Side-chain choices for a minibinder against a Bacillota Knr4/Smi1-like domain-containing protein

This site posed a mixed chemical problem. On this Knr4/Smi1-like domain-containing protein from Bacillota, acidic residues lay beside exposed hydrophobic ones, so a binder had to cover the greasy surface without stranding carboxylates away from water or a polar partner. All structures and outcomes here were computed, and none was measured in an experiment.

Target sequence: MLYKSVLEQLIAFFQKNPVAQGKPTTDDEVLNVEKSLNVKLDEDFKEFTMRFGGCVVRDAQIYGIHNSEFLGEDTIIDLNKEFSDYLKDGKSNLIIGTDGWGNPIYISPSKTVMIYNQDTDELLTLAANFSDYLEKILKKQI

Starting binder, a three-helix design of 70 residues: SSEEERRRFVEMLRELQELQRKLRKSRGRRVNRREYRQLRKMKRYLIHSLFVYFDAKELREILKEFKKGR

Predicted starting complex, target first:
């Protein structure tokens, strides 16, 4: 479950910026994402995408099935298929967005939010979990 | 002017959409990593600029204008 304080901040942000959020995602659509990508969705991310869809949160992109118009036509399925060969750890990572250099940002099986730097071939931790990642974005810490 | 800047960003959104559609038409074949990276960089730059430089009302007007050309 998303941290309660983070959920409250997201609701306030999207009330102020309605075009930044997408549309809710159903349980059946979540199951389809999991089957298509052969992953289990992180519970915090699942709640986020079920409530808000794919969103712009401040200037961060968080992809889903039903995305804000500003994210374009790619779904999270499209995004993960395109990045399928970038991470060589053999794990079920879920790519949720990119940074300003086109590097994938993902949730690992251990719940950490990571970034893969294509230029240095390094994995860096951005946050302890998805709720923490959102909190850092909302507080302008990343 | 602010209106001229909004029109410029609407044009950039249309260009990004067209590039993305062209890359999708080559599905079933691997998209070049360099081209895909450039798409991601353009999209992030455009989104960053939009949400940093425009308020919520202006963003709604940009989206409204963008949809008129669809």
């Amino acid at each position: 479950m998303l941290y309660k304080s983070v959920l409250e901040q997201l609701i306030a942000f999207f009330q102020k910026n309605p075009v930044a959020q997408g549309k809710p995602t159903t349980d059946d659509e979540v199951l389809n994402v999991e089957k298509s990508l052969n992953v289990k969705l992180d519970e915090d991310f699942k709640e986020f995408t079920m409530r808000f869809g794919g969103c712009v949160v401040r200037d961060a992109q968080i992809y889903g099935i039903h995305n804000s118009e500003f994210l374009g036509e790619d779904t999270i399925i499209d995004l993960n298929k395109e990045f399928s060969d970038y991470l060589k750890d053999g794990k079920s990572n879920l790519i949720i967005g990119t940074d300003g250099w086109g590097n994938p940002i993902y949730i690992s099986p251990s719940k950490t939010v990571m970034i893969y730097n294509q230029d240095t071939d390094e994995l860096l931790t951005l946050a302890a979990n998805f709720s923490d990642y959102l909190e850092k974005i909302l507080k302008k810490q990343i | 002017s602010s209106e001229e800047e909004r029109r410029r960003f609407v044009e950039m959104l249309r260009e990004l959409q067209e590039l993305q559609r062209k890359l999708r038409k080559s599905r079933g074949r691997r998209v070049n990593r360099r081209e895909y990276r450039q798409l991601r960089k353009m999209k992030r730059y455009l989104i960053h600029s939009l949400f940093v430089y425009f308020d919520a009302k202006e963003l709604r007007e940009i989206l409204k204008e963008f949809k008129k050309g669809r």

Each mutant was compared with the parent sequence, meaning the best design up to that point. Substitutions always refer to the binder.

With p.Arg44Leu, in helix 2, computed binding went down sharply. Arginine had hydrogen-bonded to the backbone of target Asp59 and rested against Asp99 and Gly100. Leucine touched target Gln61 and Gly100 but could offer no hydrogen bond, suggesting that this polar patch suited a polar side chain. The parent sequence stayed.

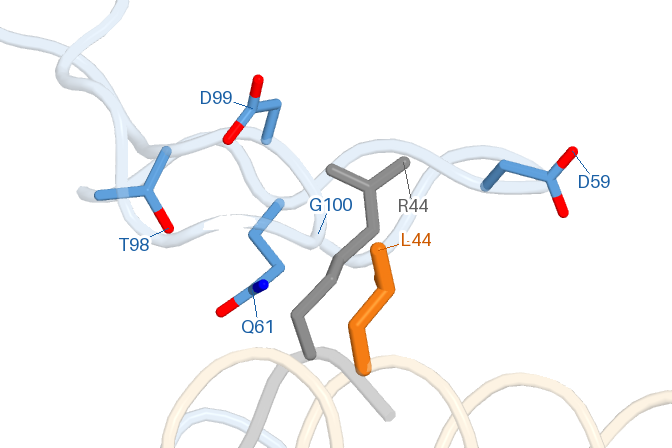
p.Arg44Leu near target Asp59, Gln61 and Gly100, with the old side chain gray, the new one orange and target residues blue. Throughout, dashed lines are the polar contacts of just the one model drawn; some don't hold up in repeat predictions, and the text doesn't count them.

The helix 1 mutant p.Gln20Glu came out ahead in the prediction and became the parent sequence. Glutamine had hydrogen-bonded to target Asp74. Glutamate lay against Gly72 and Asp74 and bonded to the backbone of Glu73 and Asp74. Backbone NH groups are good partners for a carboxylate, which may have outweighed the nearby negative charges.

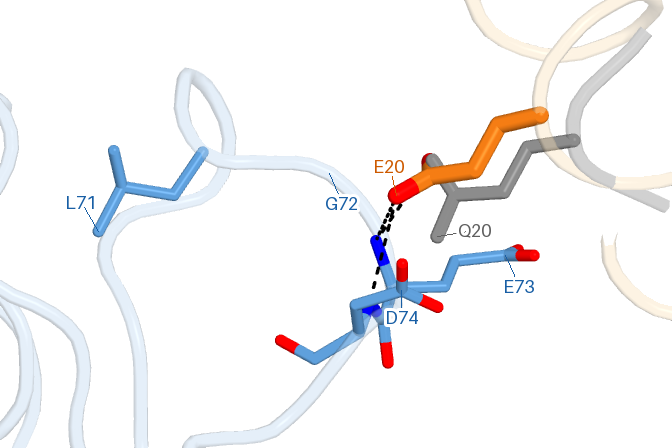
p.Gln20Glu beside target Gly72, Glu73 and Asp74.

Combining p.Gln17His/p.Arg24Asn/p.Arg30Gln gave a mutant that scored below the parent sequence and was dropped. In helix 1, His17 sat closer against target Glu73, but Asn24 gave up arginine's salt bridges to Glu73 and Asp74, and binder Arg21 lost its bridge too. Loop position 30 had no steady contact either way. Weaker charge pairing was a plausible cause, though no substitution was isolated.

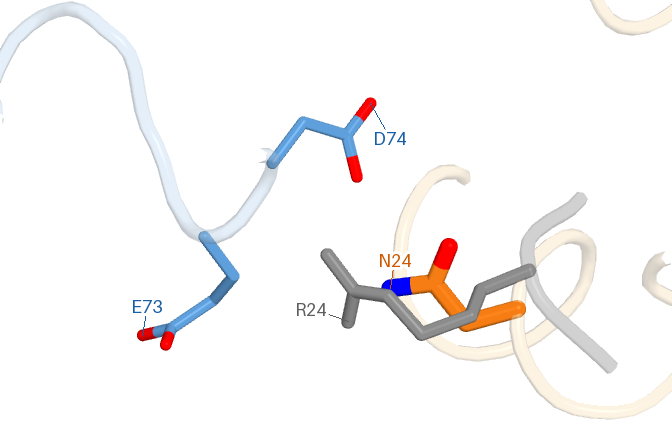
p.Arg24Asn near target Glu73 and Asp74.

For p.Leu50Lys/p.Leu63Val, computed binding fell steeply, and the model could not place the binder reliably. Both leucines, in helices 2 and 3, had covered target Phe70, with Leu63 also reaching Val19 and Glu69. Adding charge and removing bulk there probably disturbed the hydrophobic packing. Neither was kept.

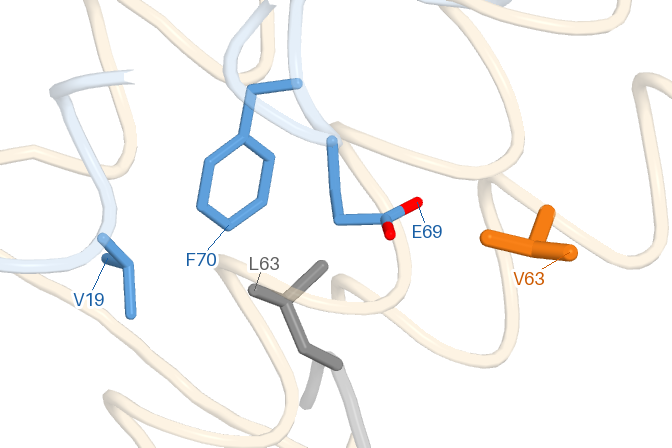
p.Leu63Val laid onto the earlier design's pose, with target Val19, Glu69 and Phe70.

On its own, p.Leu63Val also scored far below the parent sequence and was discarded. Valine still touched target Val19, Glu69 and Phe70, so the contacts did not explain the drop, although a shorter side chain may have filled the space less well. This substitution was enough for a large loss without Lys50.

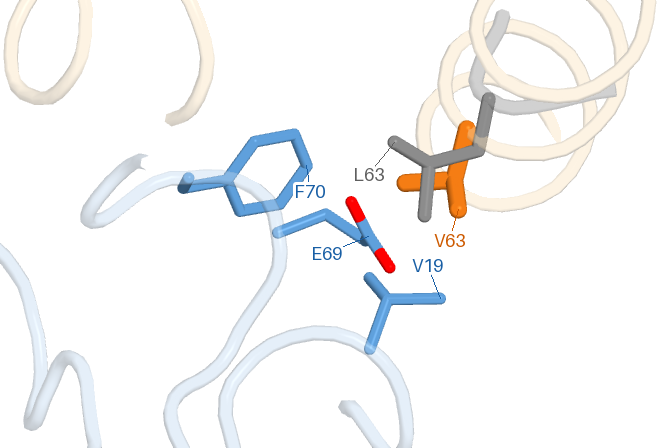
p.Leu63Val against target Val19, Glu69 and Phe70.

Also in helix 3, p.Leu59Phe came out far behind in the prediction and was not retained. Leucine had nestled against target Val19 and Phe70, whereas the mutant had no dependable docking arrangement. Being hydrophobic was apparently not sufficient at this position.

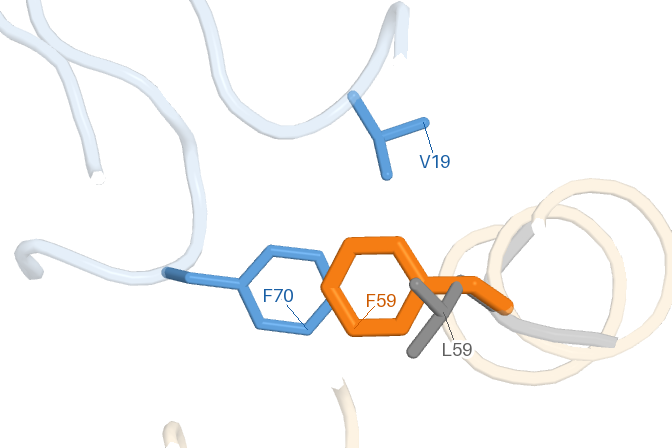
p.Leu59Phe superposed on the earlier design's pose, beside target Val19 and Phe70.

The loop substitution p.Arg27Lys left computed binding about level, so the parent sequence stood. Arginine had formed salt bridges with target Asp74, Asp78 and Glu82, while lysine kept the charge but found no lasting partner. Those bridges seemed dispensable, perhaps because water competes well for exposed charges.

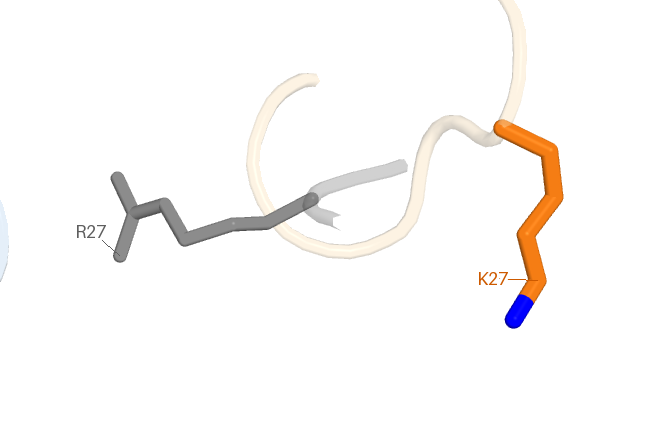
p.Arg27Lys with the old binder laid onto the new pose and no target residue near enough to draw.

With p.Leu59Val, computed binding went down heavily, and the substitution was dropped. Leucine's fit against target Val19 and Phe70 gave way to an uncertain placement of the whole binder. Valine's shorter reach or poorer helix propensity could have been responsible.

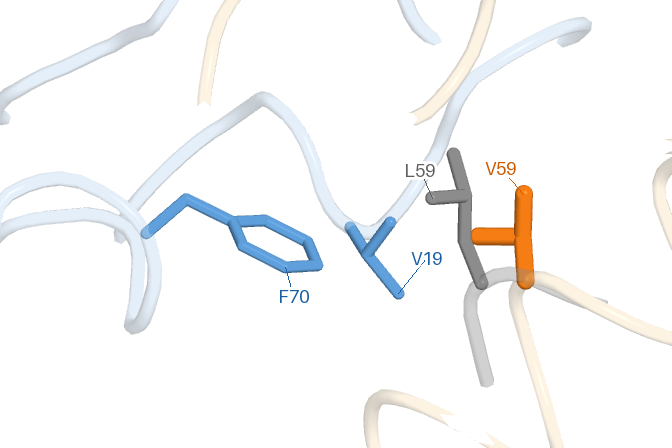
p.Leu59Val placed on the earlier design's pose, near target Val19 and Phe70.

The mutant p.Leu59Lys scored below the parent sequence and was also set aside. Lysine kept contact with target Val19 but left Phe70, while binder Phe51 shifted from target Ala20 toward Phe13 and Arg58. The loss was smaller than with phenylalanine or valine, possibly because a flexible chain could pack while turning its charge outward.

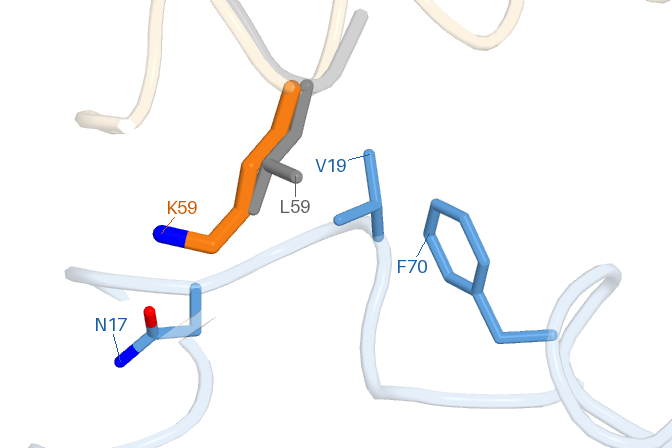
p.Leu59Lys with target Asn17, Val19 and Phe70.

In helix 2, p.Arg33Val/p.Lys43Val finished far behind in the prediction, with no trustworthy bound position, and was discarded. Arg33 had paired with target Asp85 and bonded to Tyr86. Lys43 had hydrogen-bonded to target Tyr63 and the Leu71 backbone. Valines could supply none of these bonds and might have weakened the helix, but their separate costs remained unknown.

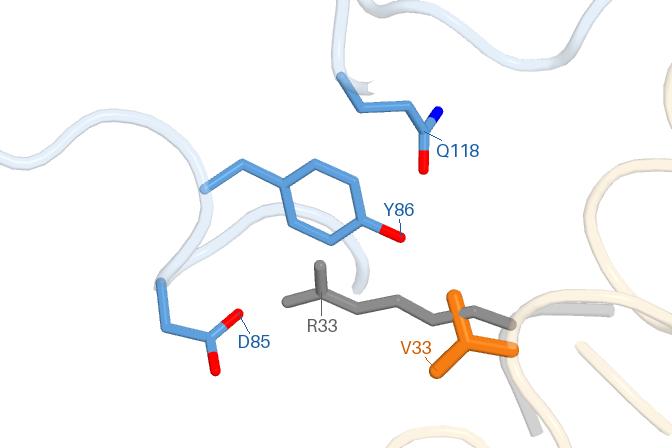
p.Arg33Val overlaid on the earlier design's pose, with target Asp85, Tyr86 and Gln118.

Computed binding went up with p.Arg44His/p.Leu63Ile, which became the parent sequence. Arg44 had by then been touching only target Gly100, and histidine reached Asp99 as well while remaining polar. Ile63 kept leucine's contacts with target Val19, Glu69 and Phe70, and binder Arg60 settled against Val19. Isoleucine shares valine's branching but leucine's size, so volume may have mattered at 63. Neither substitution could be credited alone.

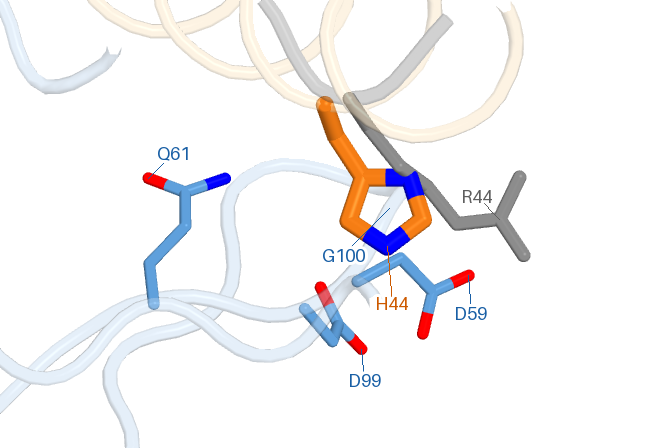
p.Arg44His near target Asp59, Gln61, Asp99 and Gly100.

The pair p.Arg30Gln/p.Lys41Met scored about even with the parent sequence, which was retained. Position 30 again had no steady partner. In helix 2, methionine lay against target Trp101 as lysine had, suggesting that this contact relied on a long nonpolar stem more than on charge.

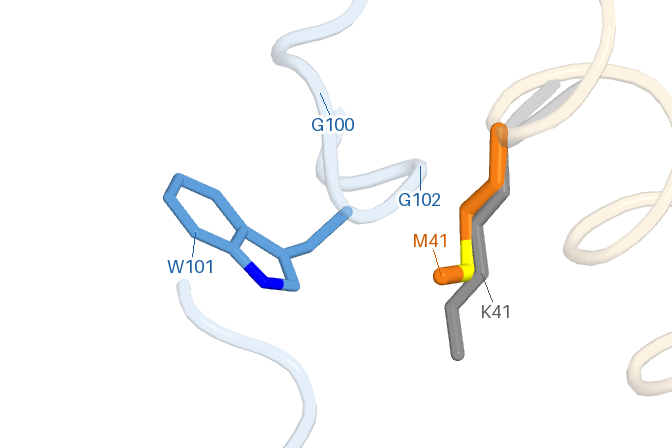
p.Lys41Met beside target Gly100, Trp101 and Gly102.

For p.Gln17Ile/p.Ile47Trp, computed binding dropped a long way, and the mutant was abandoned. No convincing complex emerged. Gln17 had hydrogen-bonded to target Glu73, and Ile47, in helix 2, had fitted among target Val56, Gln61 and Phe70. Crowding by tryptophan was a likely problem, though the lost hydrogen bond could have contributed.

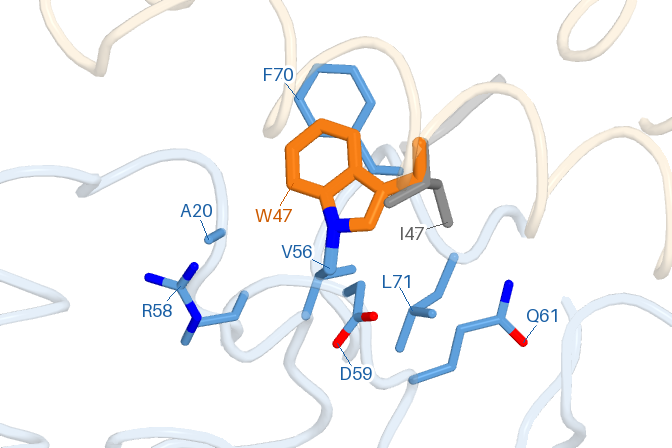
p.Ile47Trp with target Val56, Gln61, Phe70 and neighboring residues.

The mutant p.Arg24Asn/p.Tyr53Gln/p.Leu59Lys came out roughly tied in the prediction and was not adopted. Asn24 again gave up the bridges to target Glu73 and Asp74, and position 53 had no stable contact before or after. Lys59 traded target Phe70 for a hydrogen bond to Asn17, while binder Leu13 reached Phe70 and Phe51 reached Val19. Such compensation might explain why substitutions seen in earlier losses were tolerated in this background.

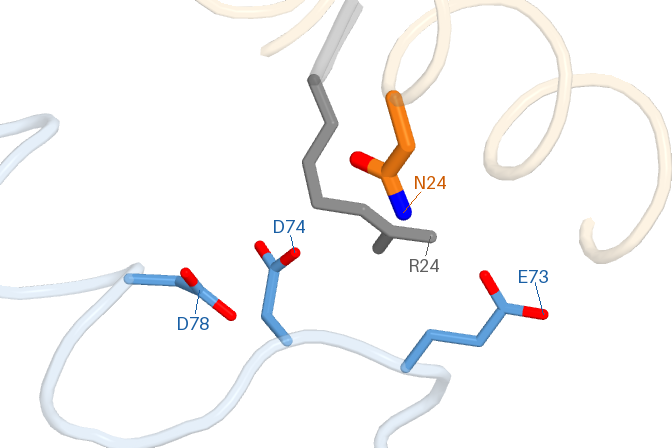
p.Arg24Asn with target Glu73, Asp74 and Asp78.

With p.His48Ala, in helix 2, computed binding hardly moved, and the parent sequence stayed. Histidine's hydrogen bond to target Asp59 disappeared, and alanine only grazed that residue. The bond evidently added little, or was offset as binder Leu13 gained contact with target Phe70.

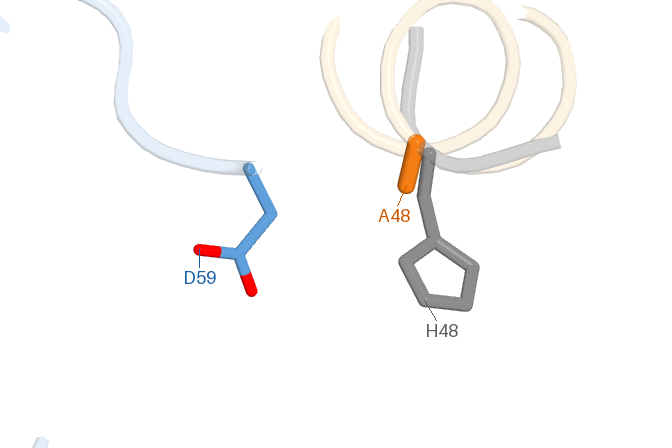
p.His48Ala next to target Asp59.

The combination p.Lys41Leu/p.Leu59Trp/p.Arg60Met scored below the parent sequence and was dropped. Leu41 lost target Trp101, Trp59 touched Val19 as well as Phe70, and Met60 moved from Val19 to Pro18. Binder Arg33 also lost its bridge to target Asp85. The added hydrophobic contact apparently failed to repay these losses. Since tryptophan docked, size alone seemed unlikely to explain the earlier Phe59 result.

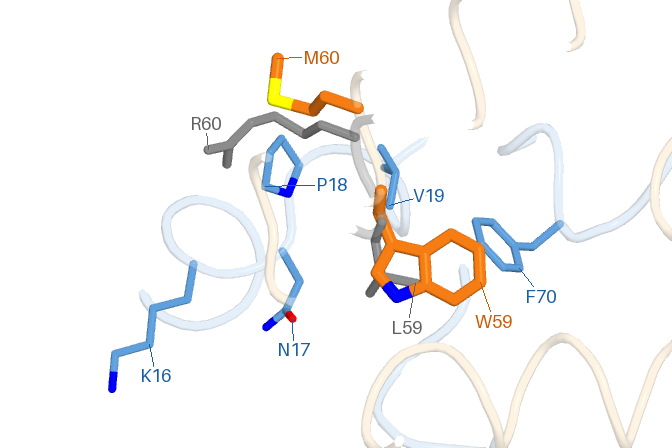
p.Leu59Trp/p.Arg60Met near target Pro18, Val19 and Phe70.

Computed binding went down with p.Glu20Leu/p.His48Lys, so neither was carried forward. Leu20 forfeited the backbone hydrogen bonds to target Glu73 and Asp74, and binder Gln17 and Arg21 lost their bonds to Glu73. Lys48 merely brushed target Asp59 and Gln61. Because alanine had been tolerated at 48, position 20 was the likelier cause, though a penalty from lysine was not excluded.

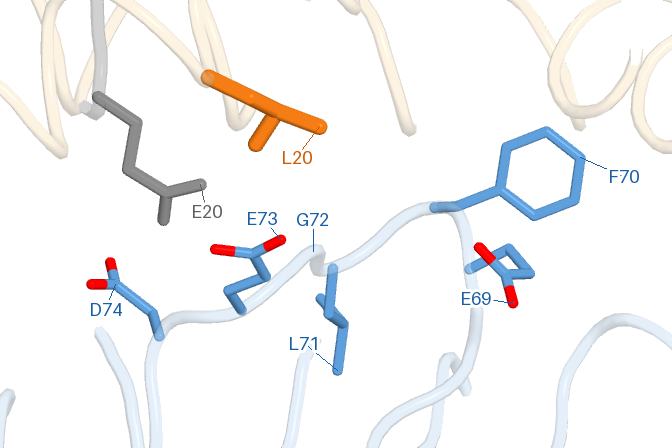
p.Glu20Leu near target Gly72, Glu73 and Asp74.

The mutant p.Tyr36Arg/p.Phe51Thr/p.Arg70His came out behind in the prediction and was not kept. In helix 2, Arg36 added a salt bridge to target Glu82, but Thr51 surrendered phenylalanine's packing against Ala20, Val56 and Phe70. Terminal His70 lost arginine's bridge to target Glu69, although binder Lys67 formed one. Losing the aromatic ring at 51 was a reasonable but unproven explanation.

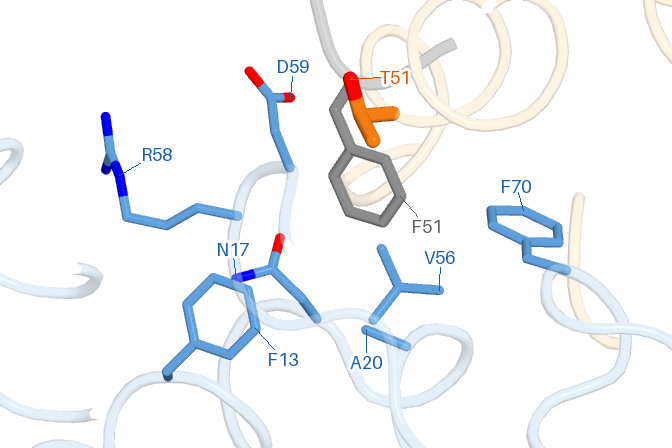
p.Phe51Thr with target Ala20, Val56, Arg58 and Phe70.

With p.Arg40His/p.Val52Asn/p.Ala56Pro, computed binding went up, and the mutant became the parent sequence. In helix 2, His40 gave up arginine's hydrogen bond to target Tyr63 and bridges to Asp74 and Glu82. Instead it hydrogen-bonded to Glu82 and lay against Phe83, keeping contact with Thr98. Asn52 only skimmed target Asp59. Pro56, early in helix 3 where proline is often tolerated, sat more closely against target Lys16 and Asn17 than alanine had. Closer packing may have helped, but the credit could not be divided.

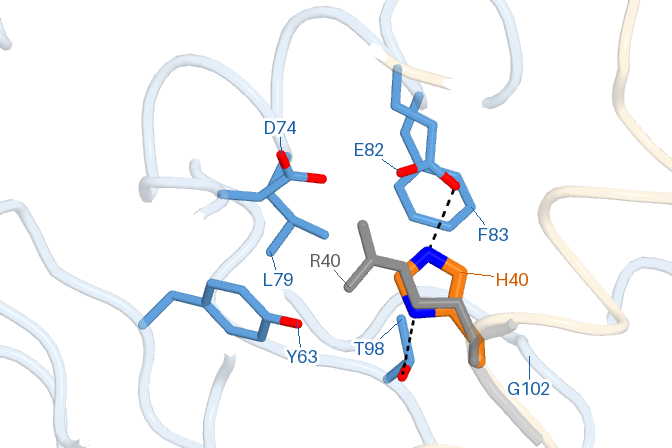
p.Arg40His among target Tyr63, Asp74, Glu82, Phe83 and Thr98.

The best design overall carried p.Gln20Glu/p.Arg40His/p.Arg44His/p.Val52Asn/p.Ala56Pro/p.Leu63Ile. It scored far above the starting binder in the prediction, with a confidently modelled interface.

Final sequence: SSEEERRRFVEMLRELQELERKLRKSRGRRVNRREYRQLHKMKHYLIHSLFNYFDPKELREIIKEFKKGR

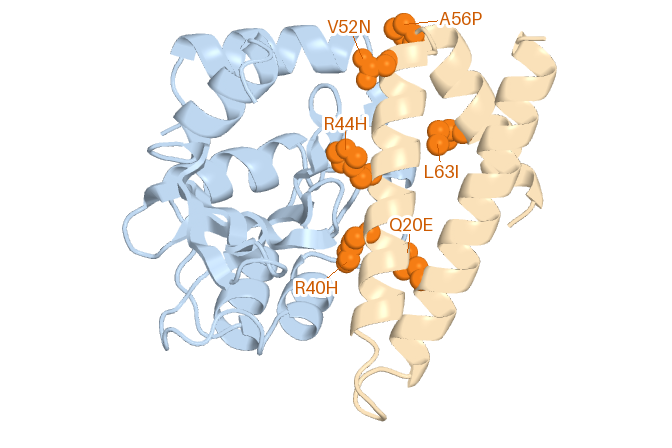
The final complex, with the target pale blue, the binder pale orange and side chains changed from the start as orange spheres.

The predictions favored a closely fitted hydrophobic cover over target Val19, Val56 and Phe70, supplied by binder Ile47, Leu50, Phe51, Leu59 and Ile63. Around it they favored glutamate at 20 for the backbone of target Glu73 and Asp74, and a polar residue at 44 near Asp99 and Gly100. His40 and His44 belonged to improved combinations, as did Asn52, Pro56 and Ile63, without individual proof. Long hydrogen-bond donors at 33 and 43 looked worth keeping, as did lysine or methionine at 41 against target Trp101. Positions 27, 30 and 48 were more forgiving, and extra salt bridges were no guarantee of better computed binding. The predictions argued most clearly against leucine at 44, valine at 63, and phenylalanine or valine at 59, and more tentatively against leucine at 20, tryptophan at 47 or a small residue at 51.